# Designing an antibody against an FDX-ACB domain

The target is the FDX-ACB domain of the phenylalanine--tRNA ligase beta subunit from Anaplasma marginale.

Target sequence: HKYQPVKRDFAFVLDQGVQSQALVDVVGCIPGVAEVSVFDFYCGDNIPEGKVSIAVAVVMISKVGTMTESEIKDVSERIIALVAQKLGGELR

Starting antibody Fv: VH: QVQLQHSGGGLEQPGGSLRISCAASGFTFSSYAMSWVRQAPGKGLQWVSTISVYDGKTHYADSVRGRFTVSRDTSKNMVYLQMNSLRVEDTALYYCVKERAVPEFWGQGTLVTVSS VL: DIQMTQSPATLSVSPGETVTLSCRASQSVKVFWAWYRHKAGQAPMILVSGILKHISGAPARFSGSGYGTEFTLTITSLQSEDFAVYYCLQHSSDSWTFGQGTKVEVK

The site spans two helical stretches, Gln21 to Cys29 and Arg78 to Leu87, and neighboring loops. Initially, the light chain meets the first stretch and the heavy chain the second. Numbering is sequential along each chain, and residues without a chain label are the target's.

All structures and binding changes here are computed, not measured. Each design is compared with the working design, the best so far.

## CDR-H3 and its neighboring loops

### Design 1

Problem: If you try heavy-chain S52F and A101F, what binding outcome do you anticipate?

Solution: A predicted improvement, and both edits enter the working design. In CDR-H2, heavy-chain Phe52 trades serine's hydrogen bond to Gln85 for packing against it. In CDR-H3, heavy-chain Phe101 rests on Leu87, which alanine only grazes. Added nonpolar contact may help, but either edit could be responsible.

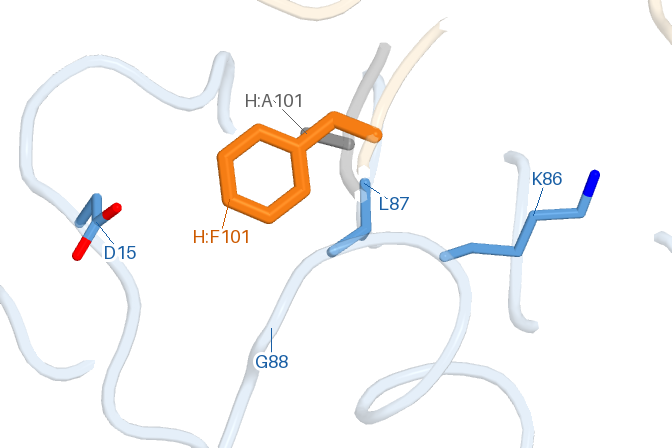
Heavy-chain A101F near Lys86 and Leu87, with the old side chain gray, the new one orange and target residues blue. Each close-up shows one of several predicted models, with close polar atoms joined by dashes; the discussion ignores those that don't recur across predictions.

### Design 2

Problem: Give a verdict on heavy-chain R100G and F101D: tighter, looser or the same binding?

Solution: Far looser, the prediction says. Glycine gives up heavy-chain Arg100's salt bridge to Asp15, while aspartate replaces the ring against Leu87 with a negative charge near Asp15. Attraction has plausibly become repulsion.

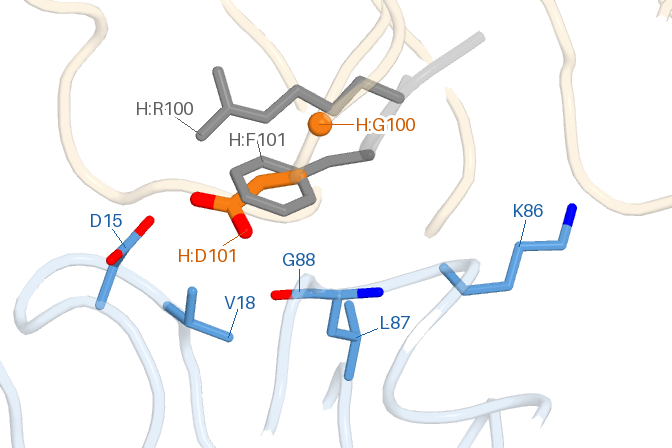
Heavy-chain R100G and F101D near Asp15 and Leu87.

### Design 3

Problem: Would the antibody bind better or worse after heavy-chain R100Y and light-chain K30R?

Solution: Worse, as modelled. Heavy-chain Tyr100 lies against Gly88 and forfeits the Asp15 salt bridge. In CDR-L1, light-chain Arg30 keeps lysine's packing with Asp25, adds a salt bridge to it and reaches Cys29. These gains may not offset the loss.

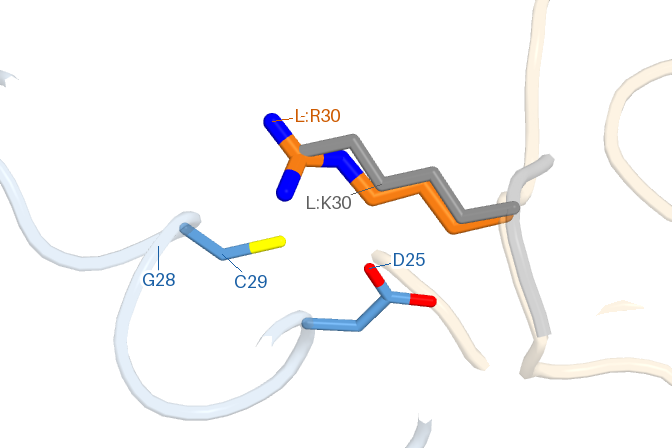
Light-chain K30R near Asp25 and Cys29.

### Design 4

Problem: What do you anticipate from heavy-chain F101Y and light-chain I51W?

Solution: A large predicted decline, with no reliable placement of the antibody. Beforehand, heavy-chain Phe101 contacts Leu87, while light-chain Ile51 in CDR-L2 sits against Ala22 and bonds backbone to backbone with Gln19. Either larger replacement might crowd the interface.

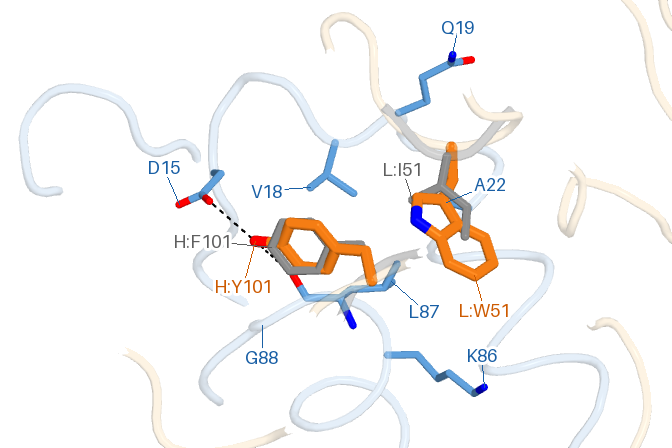
Light-chain I51W and heavy-chain F101Y near Gln19, Ala22 and Leu87.

## The light-chain loops

### Design 5

Problem: Is binding tighter, looser or the same with light-chain H91Q?

Solution: Looser, by prediction. Light-chain His91 in CDR-L3 only brushes Lys86, and glutamine makes no lasting target contact. The salt bridge from heavy-chain Glu99 to Lys86 also disappears, suggesting that histidine helps organize this spot.

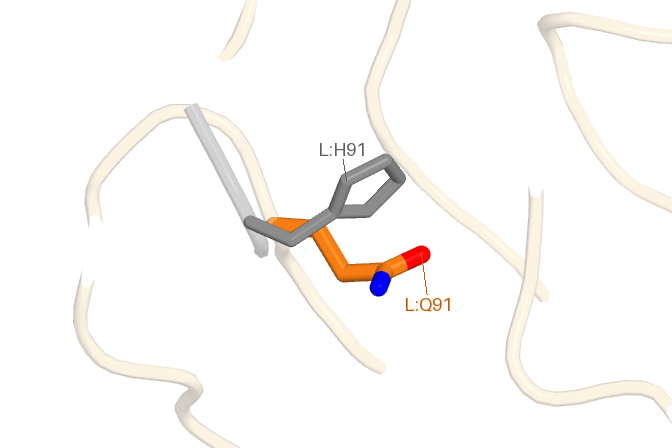
Light-chain H91Q, with no target residue close enough to draw.

### Design 6

Problem: With light-chain K53G and S92N, would the antibody bind better or worse?

Solution: Far worse is predicted, and the complex cannot be modelled with confidence. Beforehand, light-chain Lys53 hydrogen-bonds to the Gln16 and Gly17 backbones and lies against Gly17 and Gln19, whereas light-chain Ser92 has no stable contact. Flexible glycine may unsettle CDR-L2, though its effect is not isolated.

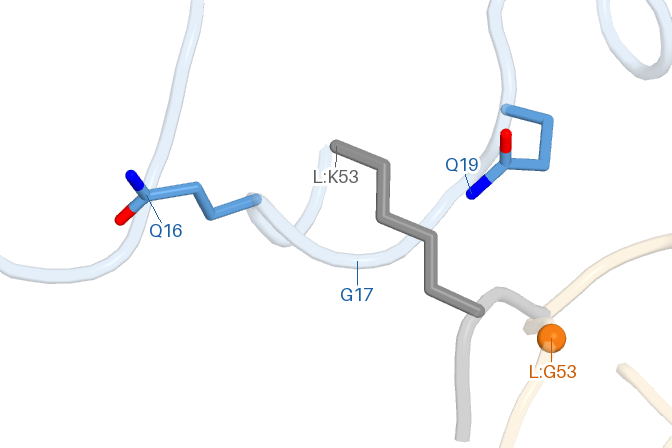
Light-chain K53G near Gln16, Gly17 and Gln19.

### Design 7

Problem: If you try light-chain V31T and S93P, what outcome do you expect?

Solution: A predicted improvement, so both join the working design. Light-chain Thr31 preserves valine's contacts with Ala22 and Asp25. Light-chain Pro93 nestles against Cys29, Leu82 and Lys86, where serine has no steady partner. Light-chain Phe32 and His91 also engage Lys86, and heavy-chain Asp55 hydrogen-bonds to Gln85. Proline's rigid, nonpolar ring is a plausible contributor, but the edits arrive together.

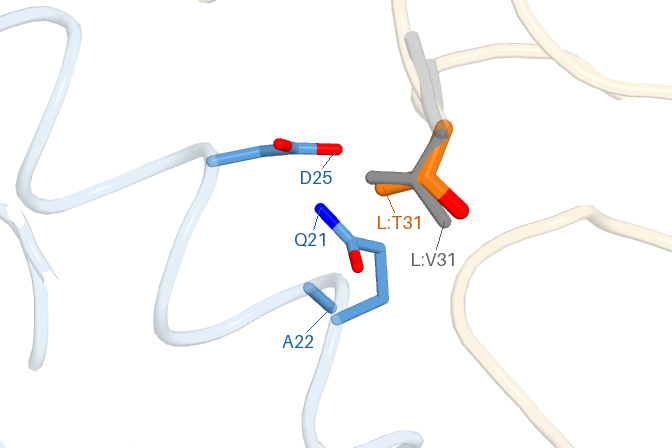
Light-chain V31T near Ala22 and Asp25.

### Design 8

Problem: Give a verdict on light-chain S92T: tighter, looser or the same?

Solution: About the same predicted binding, so the working design stays. Neither serine nor threonine holds a target contact, which probably leaves the added methyl group little to do.

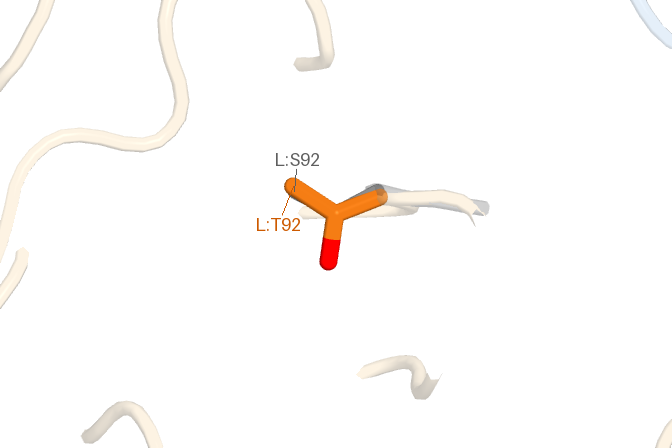
Light-chain S92T, with no target residue within drawing range.

## Around Gln85, Lys86 and Gln19

### Design 9

Problem: Would the antibody bind better or worse after heavy-chain E99L and F101T?

Solution: Worse, in the model. Leucine cannot keep heavy-chain Glu99's salt bridge to Lys86. Threonine exchanges the ring's contacts with Asp15, Val18 and Leu87 for a hydrogen bond to the Lys86 backbone. The lost charge pair is a reasonable suspect, since it also vanishes in design 5.

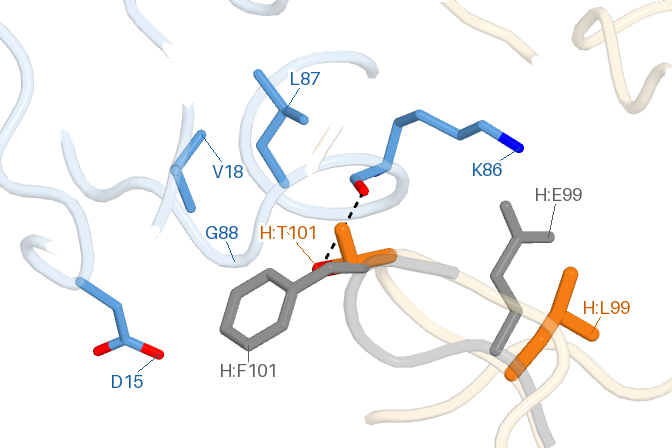
Heavy-chain E99L and F101T near Val18, Lys86 and Leu87.

### Design 10

Problem: What do you anticipate from heavy-chain F52I?

Solution: A predicted decline. Isoleucine still touches Gln85, but heavy-chain Asp55 loses its hydrogen bond there. A flat ring may fit along the glutamine better than a branched side chain does.

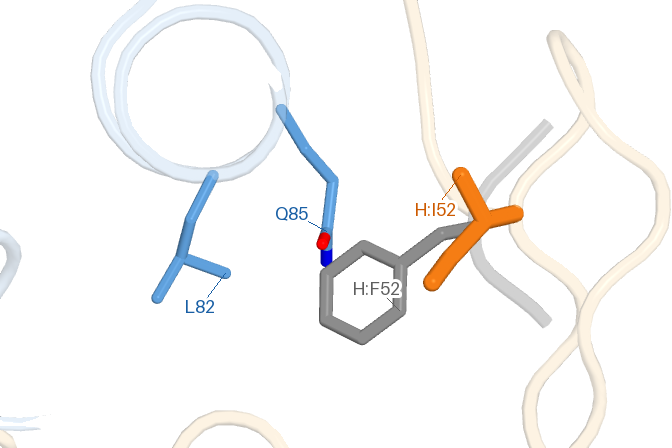
Heavy-chain F52I near Leu82 and Gln85.

### Design 11

Problem: Is binding tighter, looser or the same with heavy-chain Y32V and light-chain G50E?

Solution: Far looser, as computed. Heavy-chain position 32 in CDR-H1 only skims Gln85 either way. Light-chain Glu50 gains a backbone hydrogen bond to Gln19, but light-chain Leu52 leaves Val18 and light-chain Lys53 releases Gln16. Replacing glycine may distort CDR-L2, though removing the tyrosine could also matter.

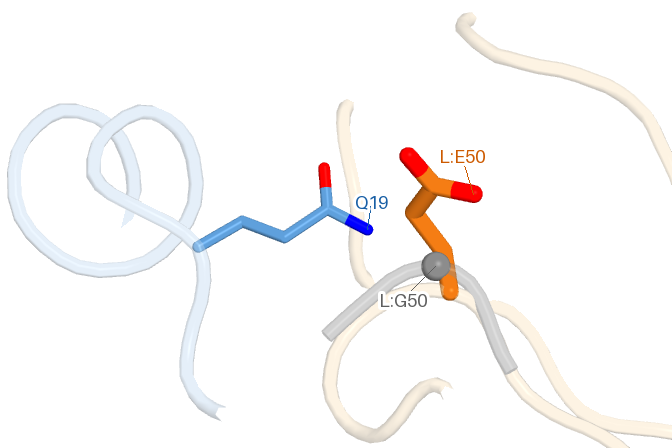
Light-chain G50E near Gln19.

## Around Asp25 and Val18

### Design 12

Problem: After light-chain K30L, would the antibody bind better or worse?

Solution: Neither: predicted binding is similar, and the working design stays. Leucine lies against Asp25 as lysine does, so a positive charge seems unnecessary here. The Gln85 bond from heavy-chain Asp55 and the Cys29 contact from light-chain Pro93 drop out at little apparent cost.

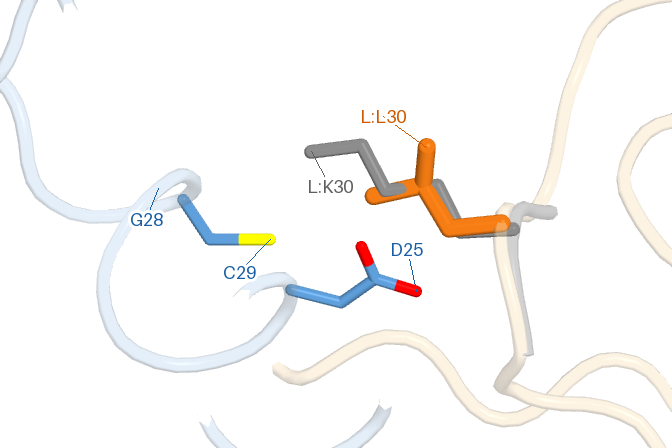
Light-chain K30L near Asp25 and Cys29.

### Design 13

Problem: If you try light-chain L52S, what outcome do you anticipate?

Solution: A predicted decline. Serine swaps leucine's packing against Val18 for a hydrogen bond to the Gly17 backbone, and light-chain Lys53 loses some hold on Gln16 and Gly17. The polar bond seems a poor substitute for covering a hydrophobic side chain.

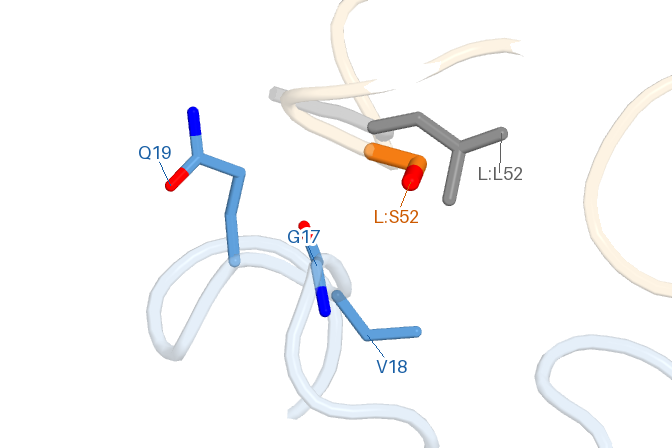
Light-chain L52S near Gly17 and Val18.

## The loops facing Leu82 to Leu87

### Design 14

Problem: Give a verdict on heavy-chain F101A: tighter, looser or the same?

Solution: Tighter, by prediction, and this return to alanine enters the working design. The ring's contacts with Asp15, Val18 and Leu87 give way to a backbone-to-backbone hydrogen bond with Lys86. Heavy-chain Val53 and light-chain Gly50 gain backbone bonds to Gln85 and Gln19, respectively, although light-chain Lys53 loses some contact with Gln16 and Gly17. A small residue may let the loops settle closer. This hints that S52F drives the gain in design 1, though the surroundings have since changed.

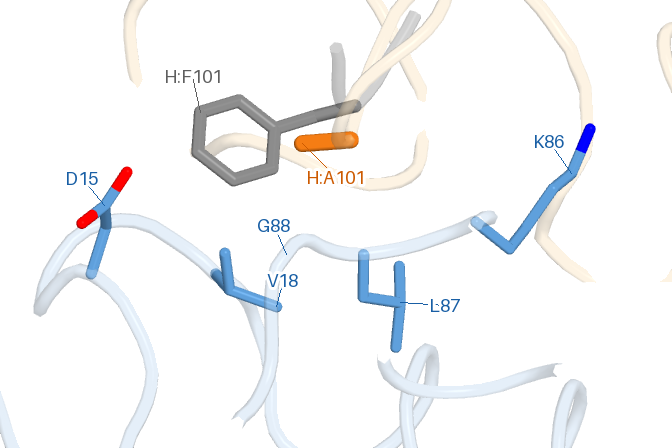
Heavy-chain F101A near Val18, Lys86 and Leu87.

### Design 15

Problem: Would the antibody bind better or worse after heavy-chain Y54S and light-chain P93Y?

Solution: Worse is predicted. Heavy-chain Ser54 loses tyrosine's packing and backbone bond with Gln85, and its neighbors' backbone bonds go too. Light-chain Tyr93 retains Leu82 but misses proline's other partners, Cys29 and Lys86. Either loss could explain the result.

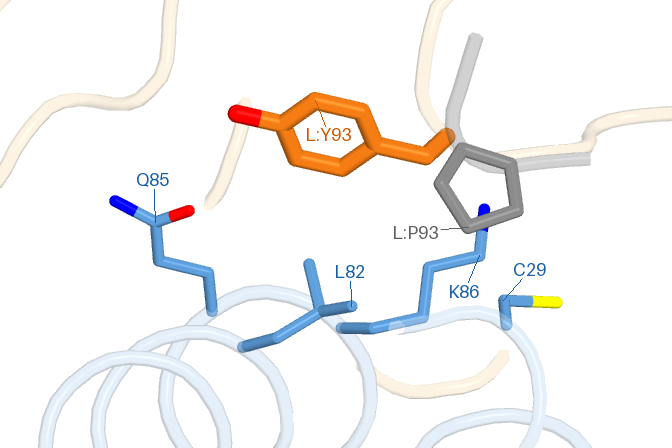
Light-chain P93Y near Cys29, Leu82 and Lys86.

### Design 16

Problem: What do you anticipate from heavy-chain F52Y and light-chain F32P?

Solution: A predicted decline. Heavy-chain Tyr52 keeps phenylalanine's contacts with Leu82 and Gln85. Light-chain Pro32, however, abandons the ring's contacts with Asp25, Val26, Cys29 and Lys86. Losing that link between the helices is the likelier cause, though it is not tested alone.

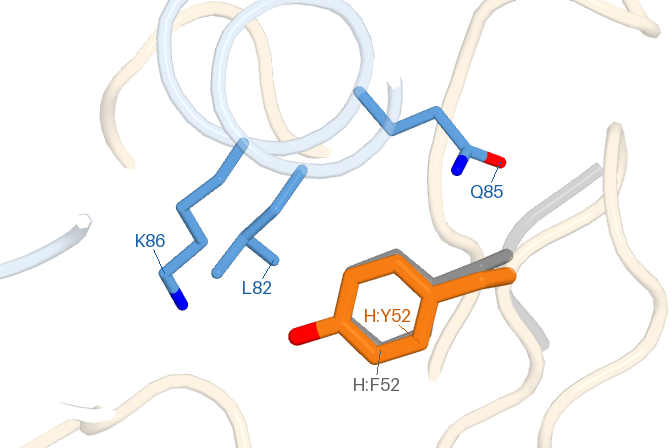
Heavy-chain F52Y near Leu82 and Gln85.

### Design 17

Problem: Is binding tighter, looser or the same with heavy-chain R100K?

Solution: About the same, as modelled, so arginine stays. Here arginine sits near the like-charged Lys51, whereas lysine forms a salt bridge to Asp15. The contacts look more favorable and do not explain the unchanged outcome.

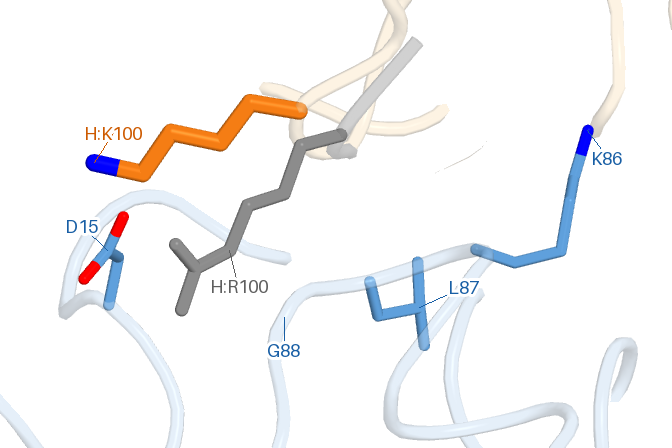
Heavy-chain R100K near Asp15 and Gly88.

### Design 18

Problem: Would an antibody carrying heavy-chain K57N and light-chain P93G bind better or worse?

Solution: Far worse, by prediction. Asparagine removes a positive charge from beside Arg78 but finds no partner. Glycine gives up proline's packing with Cys29, Leu82 and Lys86, and heavy-chain Val53 and Tyr54 lose their backbone bonds to Gln85. A floppier CDR-L3 may be responsible, but the asparagine could contribute.

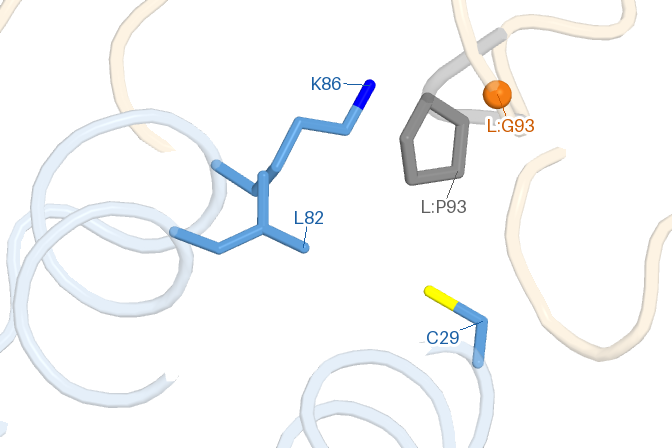
Light-chain P93G near Cys29, Leu82 and Lys86.

## What the target wants

Design 14 is the best overall, with a confidently modelled interface and far better predicted binding than the start. It carries heavy-chain S52F and light-chain V31T and S93P.

Its sequence: VH: QVQLQHSGGGLEQPGGSLRISCAASGFTFSSYAMSWVRQAPGKGLQWVSTIFVYDGKTHYADSVRGRFTVSRDTSKNMVYLQMNSLRVEDTALYYCVKERAVPEFWGQGTLVTVSS VL: DIQMTQSPATLSVSPGETVTLSCRASQSVKTFWAWYRHKAGQAPMILVSGILKHISGAPARFSGSGYGTEFTLTITSLQSEDFAVYYCLQHSPDSWTFGQGTKVEVK

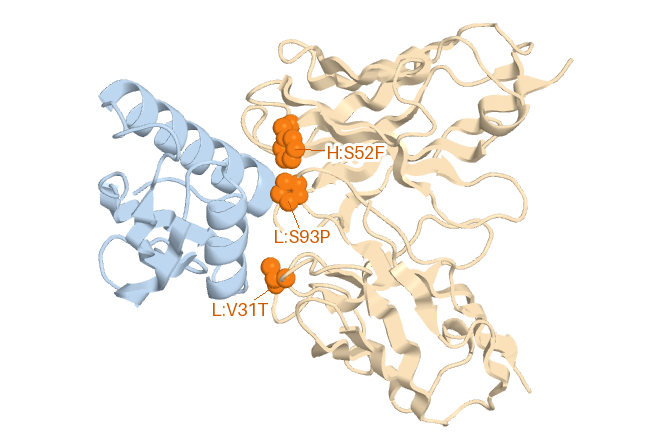
The final complex, with the target pale blue, the antibody pale orange and side chains that differ from the start as orange spheres.

Around Gln85, the predictions favor phenylalanine over isoleucine at heavy-chain 52, with heavy-chain Val53, Tyr54 and Asp55 supplying backbone hydrogen bonds. At Lys86, they favor acidic heavy-chain Glu99, light-chain His91 and a small alanine at heavy-chain 101. Either arginine or lysine suits heavy-chain 100.

Between the helices, the favored arrangement pairs aromatic light-chain Phe32 with compact light-chain Pro93, although the evidence comes from paired edits. Light-chain Thr31 and Tyr67 meet Asp25. Along Gly17 to Gln19, the predictions favor retaining light-chain Gly50, Ile51 and Lys53 for their backbone bonds, and hydrophobic light-chain Leu52 against Val18. Light-chain 30 tolerates leucine, and light-chain 92 tolerates threonine.

The predictions discourage placing negative charge near Asp15, breaking the Lys86 salt bridge, reshaping CDR-L2 and trading nonpolar packing at Val18 for a hydrogen bond.